# Fitting a nanobody to a Trm112 family protein

How does a binder get a specific grip on a surface made largely of leucine, isoleucine and proline? Such side chains offer plenty to bury from water but little sense of direction, which usually has to come from shape, backbone groups and the occasional charge. That was the problem posed by our site, on a Trm112 family protein from Nitrosarchaeum sp.

The target sequence was: MNKTLIDILACPIDKNHPLELYEIKEKNNVVSEGVLFCPKCSRFYPIIEEIPIMLPDELRNKEQEIEFLTNNKRNLPEKIITMANPWHL

The starting nanobody was: EVQLVESGGGLVQPGGSLRLSCAASGFFFEFSLESWVRQAPGKGLEWVSYIIISSGRINYADSVKGRFTISRDNSKNTLYLQMNSLRAEDTASYYCARESFVIGGEDVWGQGTLVTVSS

Predicted complex (target, then binder):
Amino acid sequence: MNKTLIDILACPIDKNHPLELYEIKEKNNVVSEGVLFCPKCSRFYPIIEEIPIMLPDELRNKEQEIEFLTNNKRNLPEKIITMANPWHL
Amino acid sequence: EVQLVESGGGLVQPGGSLRLSCAASGFFFEFSLESWVRQAPGKGLEWVSYIIISSGRINYADSVKGRFTISRDNSKNTLYLQMNSLRAEDTASYYCARESFVIGGEDVWGQGTLVTVSS
């Protein structure tokens, strides 16, 4: 994800802006792995392979996202890992 | 203002094919989710397929995977659903939707097009 996109992205659920960006991996100044977090509804949106996965809850894959959180729990704050919507560890 | 208009529904025999179109008018933002959603008579809404326009990321419901293909013609601002090997359980009203994840973007739904799969 190009970091300048944070200036225009909004939560797909509540349309809140700005979203918080948590970088896990960066490649050539592009976020390759990370999290976009909505501070209004506490939803997280994973960034995987440079793509922000901005899906409504009914289209999300819980098993894959729980695995994502497990693999990255040392790199993300507790408000995401243990308290985020729609699920957390 | 954005409007979505579906077309291409109709009566088709089992095993047949239809191609649905969803023409969008108005302003286009590439940071949107476009999708097909269906509602069988007396049932709830079921997501069929989606595309994230900016990345080209596509997914399908298990019930249609391998039979349906979502695609988009960006020059015509039109979303398509190619439906092959149609079955009676595919009978539904099919809606297209656009959901925005940018500042000032709005969520929009079409009016639906009816698909009937019957002998």
């Amino acid at each position: 994800m190009n970091k300048t996109l944070i200036d225009i992205l909004a939560c797909p659920i509540d349309k809140n802006h700005p979203l918080e960006l948590y970088e896990i991996k960066e490649k050539n100044n592009v976020v390759s792995e990370g999290v976009l977090f909505c501070p209004k509804c506490s939803r997280f949106y994973p960034i995987i392979e440079e793509i922000p996965i901005m899906l409504p809850d009914e289209l999300r894959n819980k098993e894959q996202e729980i695995e994502f959180l497990t693999n990255n729990k040392r790199n993300l704050p507790e408000k995401i890992i243990t308290m985020a919507n729609p699920w957390h560890l | 203002e954005v409007q979505l208009v579906e077309s291409g529904g109709g009566l088709v025999q089992p095993g047949g094919s239809l191609r649905l179109s969803c023409a969008a008018s108005g302003f286009f933002f590439e940071f949107s989710l476009e999708s097909w959603v269906r509602q069988a008579p007396g049932k709830g809404l079921e997501w069929v397929s989606y595309i994230i326009i900016s990345s080209g990321r596509i997914n399908y419901a298990d019930s249609v995977k391998g039979r349906f293909t979502i695609s988009r013609d960006n020059s015509k601002n039109t979303l398509y659903l190619q439906m092959n090997s149609l079955r009676a359980e595919d009978t539904a009203s099919y809606y297209c939707a656009r959901e925005s994840f940018v500042i000032g973007g709005e969520d929009v739904w079409g009016q639906g097009t009816l698909v009937t799969v019957s002998s």

Nothing here was measured in a lab: the structures were predicted, and each effect was judged by computation. I'll number residues sequentially along each chain, without an antibody numbering scheme. Every step was made on the best design so far, which I'll call the baseline.

In the starting model, the binder's CDR3 ran alongside the target's Ile8, Ala10 and Lys15. CDR1 touched the target's Leu5, Ile8 and Pro56, while CDR2 and the framework covered hydrophobic target residues from Ile51 to Leu59.

## CDR3 and the target's backbone

The first step combined Phe31Met, Leu33Asp, Ile52Trp and Ile103Trp; predicted binding was greatly diminished. In the baseline, the binder's Phe31 rested against the target's Leu5 and Ile8, Leu33 met target Pro56, and Ile52 grazed target Leu55. Binder Ile103 lay against the target's Ile8 and His17, with a backbone hydrogen bond to Ile8.

The variant could not be placed reliably, so there were no new contacts to read. A charge beside a proline ring, or an oversized tryptophan, might have been responsible, but no single change could be blamed. None was kept.

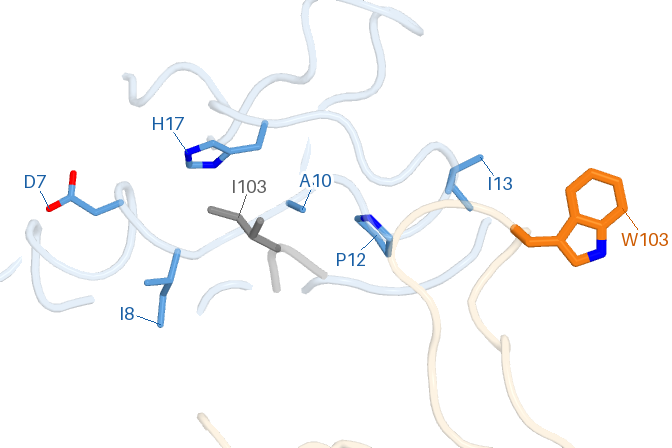
Ile103Trp, with the variant laid onto the earlier design's pose, showing the old side chain in gray, the new one in orange and target residues including Ile8, Ala10 and His17 in blue. Each close-up shows one of several predicted models, with close polar atoms joined by dashes; the description keeps to bonds found in a majority of the models.

The next variant, Ile103Val alone, was predicted to be affinity-preserving. Valine is one carbon shorter than isoleucine but shares its branching next to the backbone. It kept the hydrogen bond to target Ile8 and still touched both Ile8 and His17, so the extra carbon seemed dispensable in this setting. With no gain, the baseline stayed as it was.

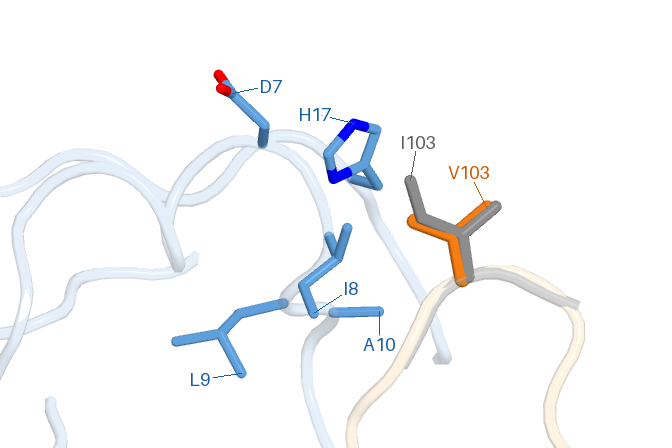
Ile103Val beside the target's Ile8, Leu9, Ala10 and His17.

Glu99Pro, Ser100Val, Val102Tyr and Asp107Gly, made together, seemed to leave computed affinity far lower. Beforehand, the binder's Ser100 had made a backbone hydrogen bond to target Lys15, and its Asp107 had formed a salt bridge with the same lysine. Binder Glu99 had only brushed target Pro56, as Val102 had the target's Ile8, Leu9 and Ala10.

No trustworthy arrangement emerged afterwards. Glycine cannot make that salt bridge, and proline could have bent the loop, though these explanations were not separated. The set was dropped.

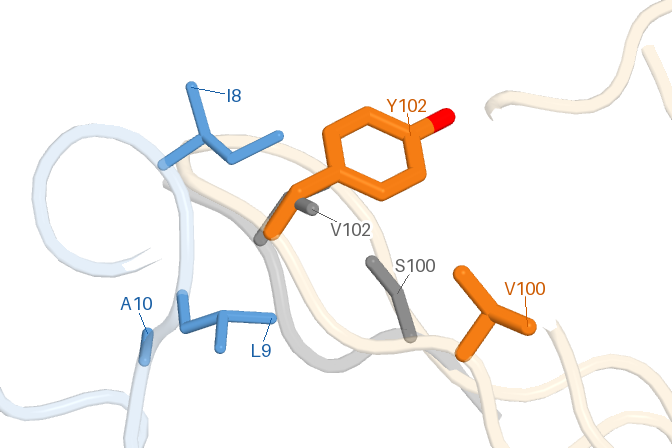
Val102Tyr and Ser100Val with the target's Ile8, Leu9 and Ala10.

Then came Ser55Ile, Ser100Gly, Val102Ile and Ile103Pro; modelled binding fell sharply. Binder Ser55 had touched target Ile51, and the other three sat in the CDR3 stretch facing the target's Ile8 and Lys15. Again the prediction failed to settle on a complex.

Proline has no backbone NH to donate and restricts the chain's shape, while glycine loosens it. Either could have disturbed the backbone pairing with the target, but that was only an inference from a fourfold change. The starting design remained the baseline.

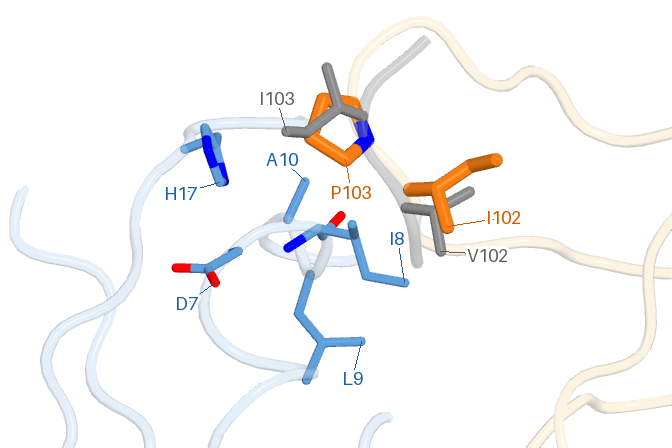
Ile103Pro and Val102Ile near the target's Ile8, Ala10 and His17.

Glu99Tyr came out as affinity-preserving in the prediction. Where the binder's glutamate had hardly reached target Pro56, the tyrosine lay against it, as aromatic rings often do with proline. However, binder Leu33 lost its own contact with that proline. It looked like one contact traded for another, and the change was not carried forward.

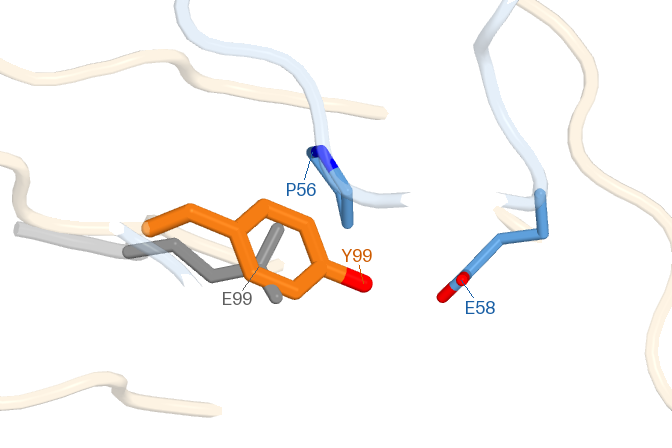
Glu99Tyr with the target's Pro56 and Glu58.

## The hydrophobic patch facing CDR2 and CDR3

Ile52Leu, Ser54Ile, Glu99Ile and Phe101Trp together appeared to leave predicted affinity higher. The binder's Phe101 had sat against the target's Leu9 and Met54, its backbone hydrogen-bonded to that of Ala10. The larger tryptophan kept all this and also reached the target's Pro12 and Pro52. In CDR2, Leu52 settled against target Ile53 and Leu55, where isoleucine had only skimmed Leu55.

Binder Ile99 lightly touched the target's Pro12 and Lys15, and binder position 54 had no lasting contact before or after. Fuller coverage of the hydrophobic patch was a plausible explanation, though no one change could claim the credit. All four entered the new baseline.

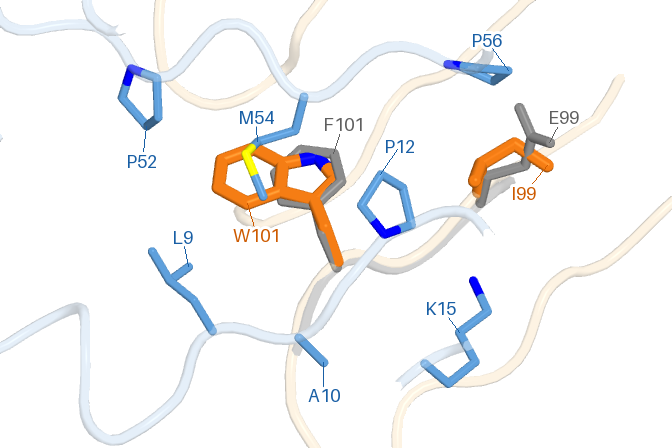
Phe101Trp and Glu99Ile among the target's Leu9, Pro12, Lys15, Pro52 and Met54.

The following mutant carried Tyr50Phe, Leu52Met, Trp101Leu and Val102Leu; its expected binding was diminished. Without its hydroxyl, binder residue 50 kept target Leu55 but lost Leu59. Binder Leu101 held the backbone bond to target Ala10 and still met Pro12 and Met54, but no longer Leu9 or Pro52.

Binder Met52 touched target Pro52 and Ile53, binder Leu102 stayed on target Ile8, and binder Leu33 picked up target Leu55. These contacts apparently did not make up for what was lost, and the baseline was retained.

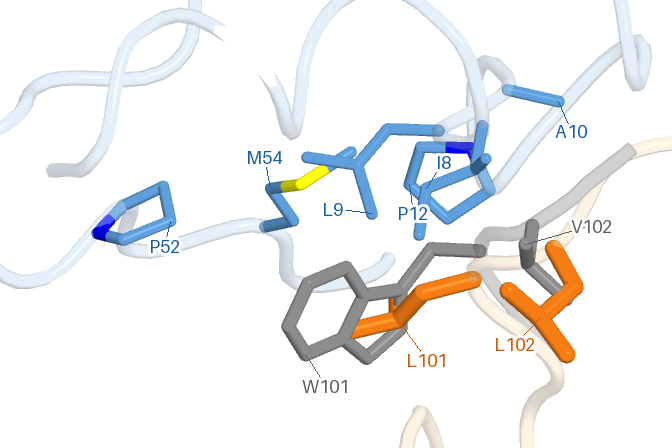
Trp101Leu and Val102Leu with the target's Ile8, Leu9, Pro12, Pro52 and Met54.

Trp101Phe, a return to the original residue, was computed to be affinity-preserving. Phenylalanine kept the target's Leu9, Pro12 and Met54 and the bond to Ala10. It gave up target Pro52, and binder Leu52 slipped off target Leu55. In this background, then, the earlier gain did not seem to require tryptophan. Still, the reversal offered no advantage, so Trp101 stayed.

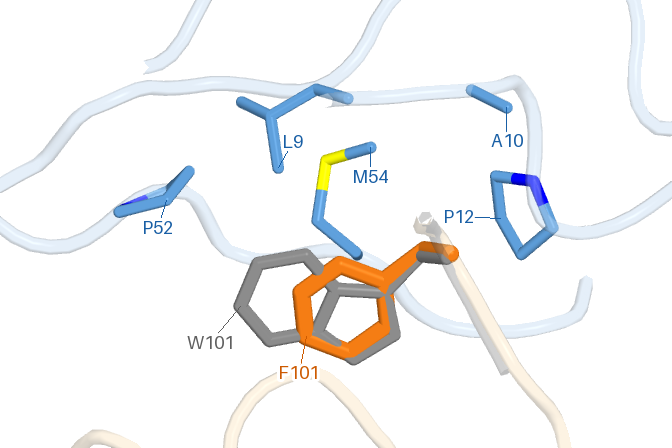
Trp101Phe amid the target's Leu9, Ala10, Pro12, Pro52 and Met54.

Tyr50Trp seemed to leave modelled affinity where it was. The bigger CDR2 ring covered the same target residues as tyrosine, Leu55 and Leu59, and binder Leu33 gained a contact with Leu55. There was apparently room for a larger aromatic here, but little reward for it. The baseline kept Tyr50.

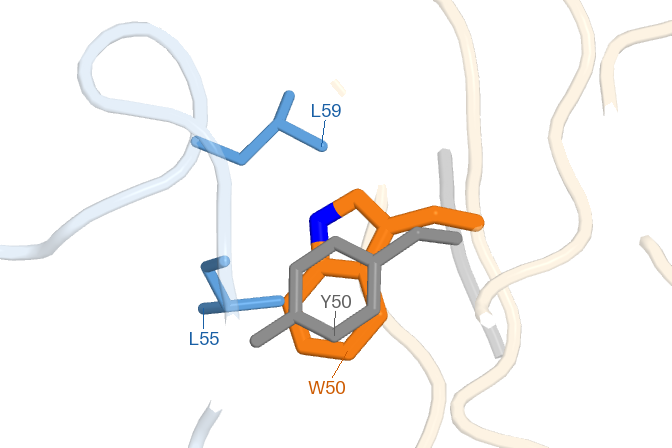
Tyr50Trp beside the target's Leu55 and Leu59.

## CDR3 around the target's Lys15, His17 and Met54

Ser100Val was next made on its own; predicted binding was preserved. The hydrogen bond to target Lys15 survived, as one might expect of a bond made through the backbone, although binder Leu52 lost touch with target Leu55. This suggested that Ser100Val alone had not sunk the earlier combination containing it, bearing in mind that the baseline had since changed. Serine was retained.

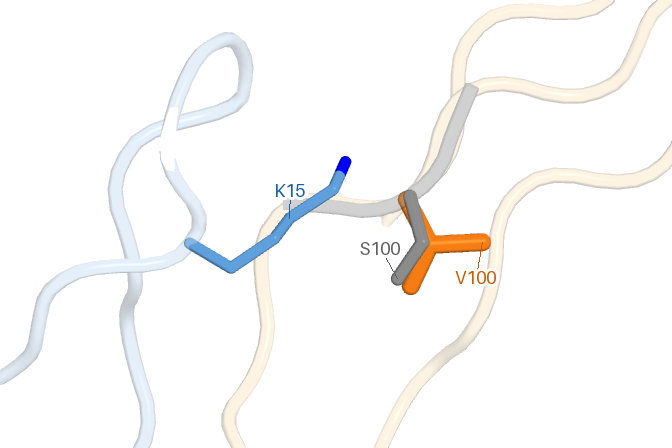
Ser100Val with the target's Lys15.

Asp107Glu was predicted to be strongly affinity-lowering. The binder's aspartate had formed the salt bridge with target Lys15, and with glutamate there was no dependable placement of the nanobody at all. Notice that the charge was the same and the side chain just one methylene longer. The likely lesson was that reach and geometry mattered here, and a negative charge alone was not enough. Asp107 stayed.

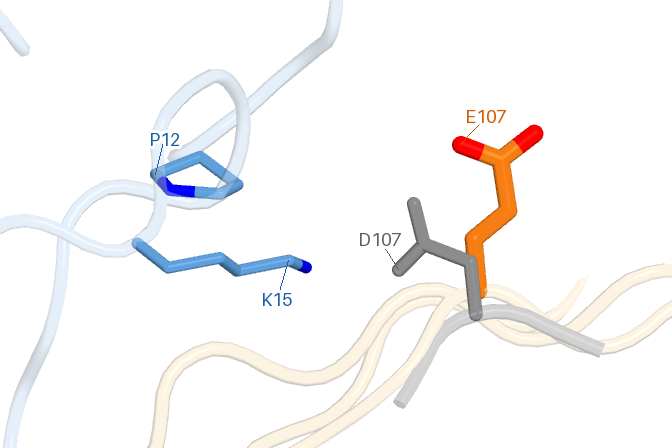
Asp107Glu near the target's Pro12 and Lys15.

Ile103Val, tried again on the current baseline, appeared to leave computed affinity higher. Valine kept the backbone bond to target Ile8 and the contact with His17, while easing off its packing against Ile8. Elsewhere, binder Trp101 gained a hydrogen bond to the backbone of target Met54 and lost target Leu9. The binder's Leu52 and Arg57 also drew back from target Leu55 and Ile53, respectively.

Why would a once-neutral change now help? Perhaps the smaller side chain let the loop shift so that tryptophan could donate a hydrogen bond from its ring NH, a group the original phenylalanine lacked. Val103 joined the baseline.

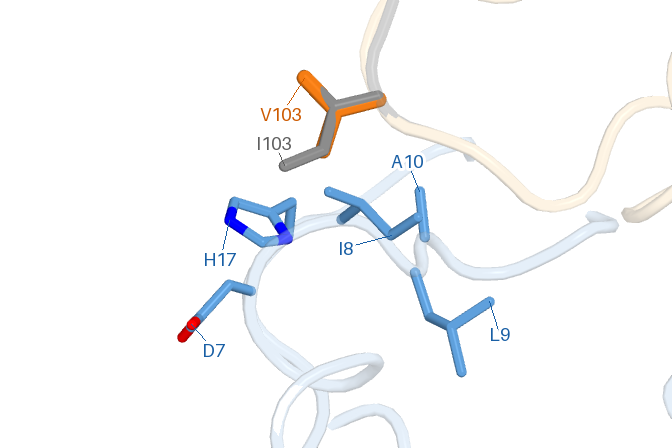
Ile103Val with the target's Asp7, Ile8, Ala10 and His17.

Trp101Phe was then repeated alongside Val103; this time predicted binding was diminished. Phenylalanine kept target Met54 and the backbone pairing with Ala10, and touched Leu9 and Pro12. But it lost target Pro52 and the hydrogen bond to Met54's backbone.

The same swap had been neutral when tryptophan was not making that bond, which supported the idea that binder positions 101 and 103 worked together. Trp101 was kept.

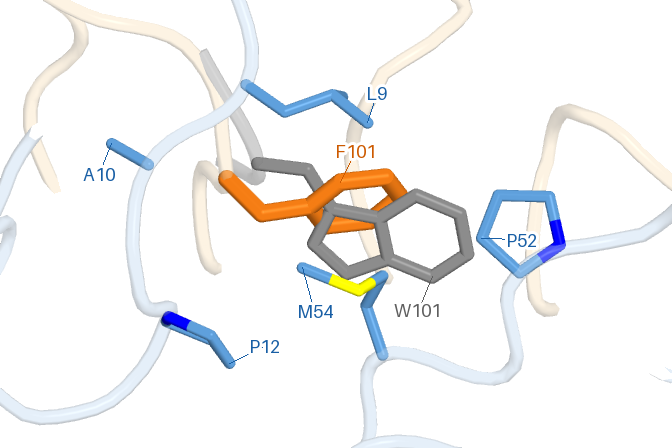
Trp101Phe with the target's Leu9, Pro12, Pro52 and Met54.

## The rim: CDR1 and CDR2

Phe29Asp, in CDR1, seemed to leave expected affinity lower. Neither residue made a persistent contact with the target, so the contacts did not explain the result. Phenylalanine may have supported the loop's own shape in a way that a small, charged residue could not. The change was discarded.

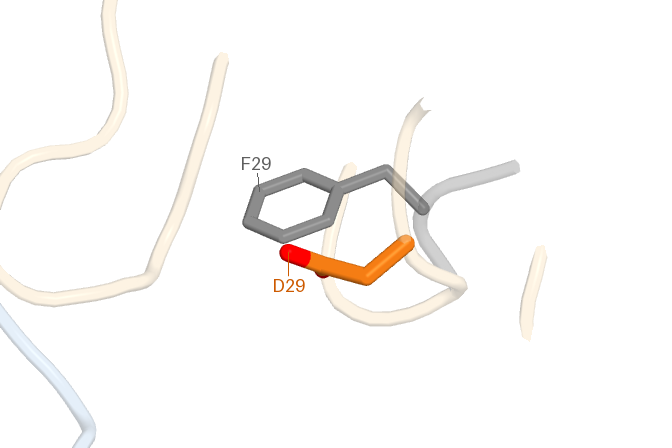
Phe29Asp, with no target residue close enough to be drawn.

Arg57Phe, in CDR2, was classed by the prediction as affinity-preserving. In this baseline the arginine only grazed target Ile53, and phenylalanine found no regular partner. A hydrophobic ring presumably earned nothing without a surface to lie against. Arg57 remained.

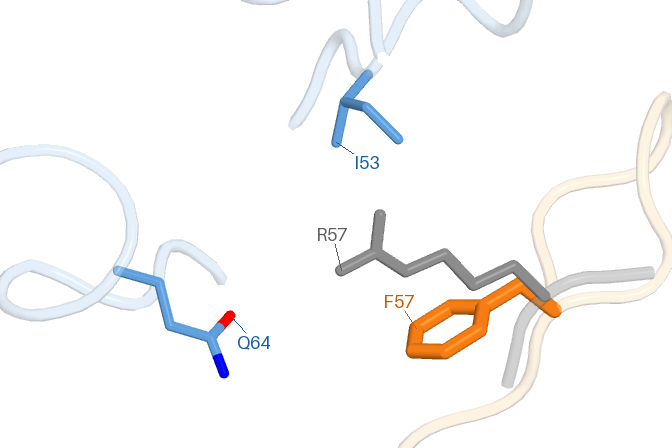
Arg57Phe with the target's Ile53 and Gln64.

Ser32Ala removed a hydroxyl from CDR1; predicted binding was enhanced. Neither serine nor alanine was in sustained contact with the target, so no direct interaction accounted for the gain. The position lay between the binder's Phe31 and Leu33, and alanine might have helped to seat those neighbours, but that was conjecture. The change was adopted.

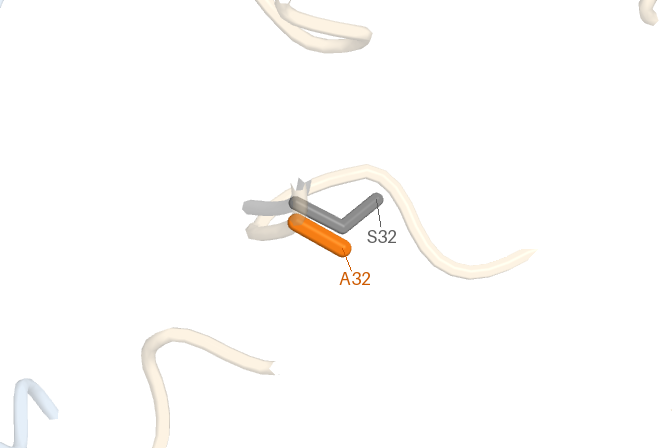
Ser32Ala, with no target residue near enough to appear.

## The whole interface

That gave the best design overall, carrying Ser32Ala, Ile52Leu, Ser54Ile, Glu99Ile, Phe101Trp and Ile103Val. It was predicted to be far better than the start, although confidence in its modelled interface was only moderate.

Its sequence was: EVQLVESGGGLVQPGGSLRLSCAASGFFFEFALESWVRQAPGKGLEWVSYILIISGRINYADSVKGRFTISRDNSKNTLYLQMNSLRAEDTASYYCARISWVVGGEDVWGQGTLVTVSS

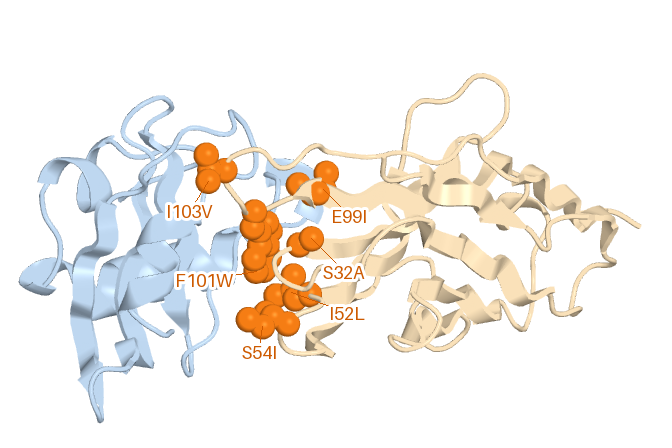
The whole final complex, with the target in pale blue, the binder in pale orange and the side chains that differ from the start as orange spheres.

So what did this target want from a binder? The predictions favored a CDR3 whose backbone bonded to the target's Lys15, Ala10 and Ile8 through positions 100, 101 and 103. They favored tryptophan at 101, covering target Pro52 and Met54 and bonding to the latter's backbone, in combination with valine at 103. At binder position 107 they favored aspartate, opposite target Lys15.

Around that core, the favored design met hydrophobic surface with hydrophobic side chains: Phe31 on target Leu5 and Ile8, Leu33 on target Pro56, Leu52 on target Ile53 and Ile99 on target Pro12. The binder's aromatic Tyr50 covered target Leu55 and Leu59, while framework Trp47 met Leu59 and bonded to the backbone of target Glu58. Away from direct contact, the predictions preferred alanine to serine at binder position 32, and phenylalanine to aspartate at 29.

They argued against lengthening Asp107, and against shrinking Trp101 once Val103 was present. Proline and glycine substitutions in CDR3 also looked worth avoiding, though they appeared only in combinations. Extra aromatic bulk at binder positions 50, 57 or 99 brought no predicted benefit, whereas a small change that had once been neutral was worth revisiting after its neighbours had changed.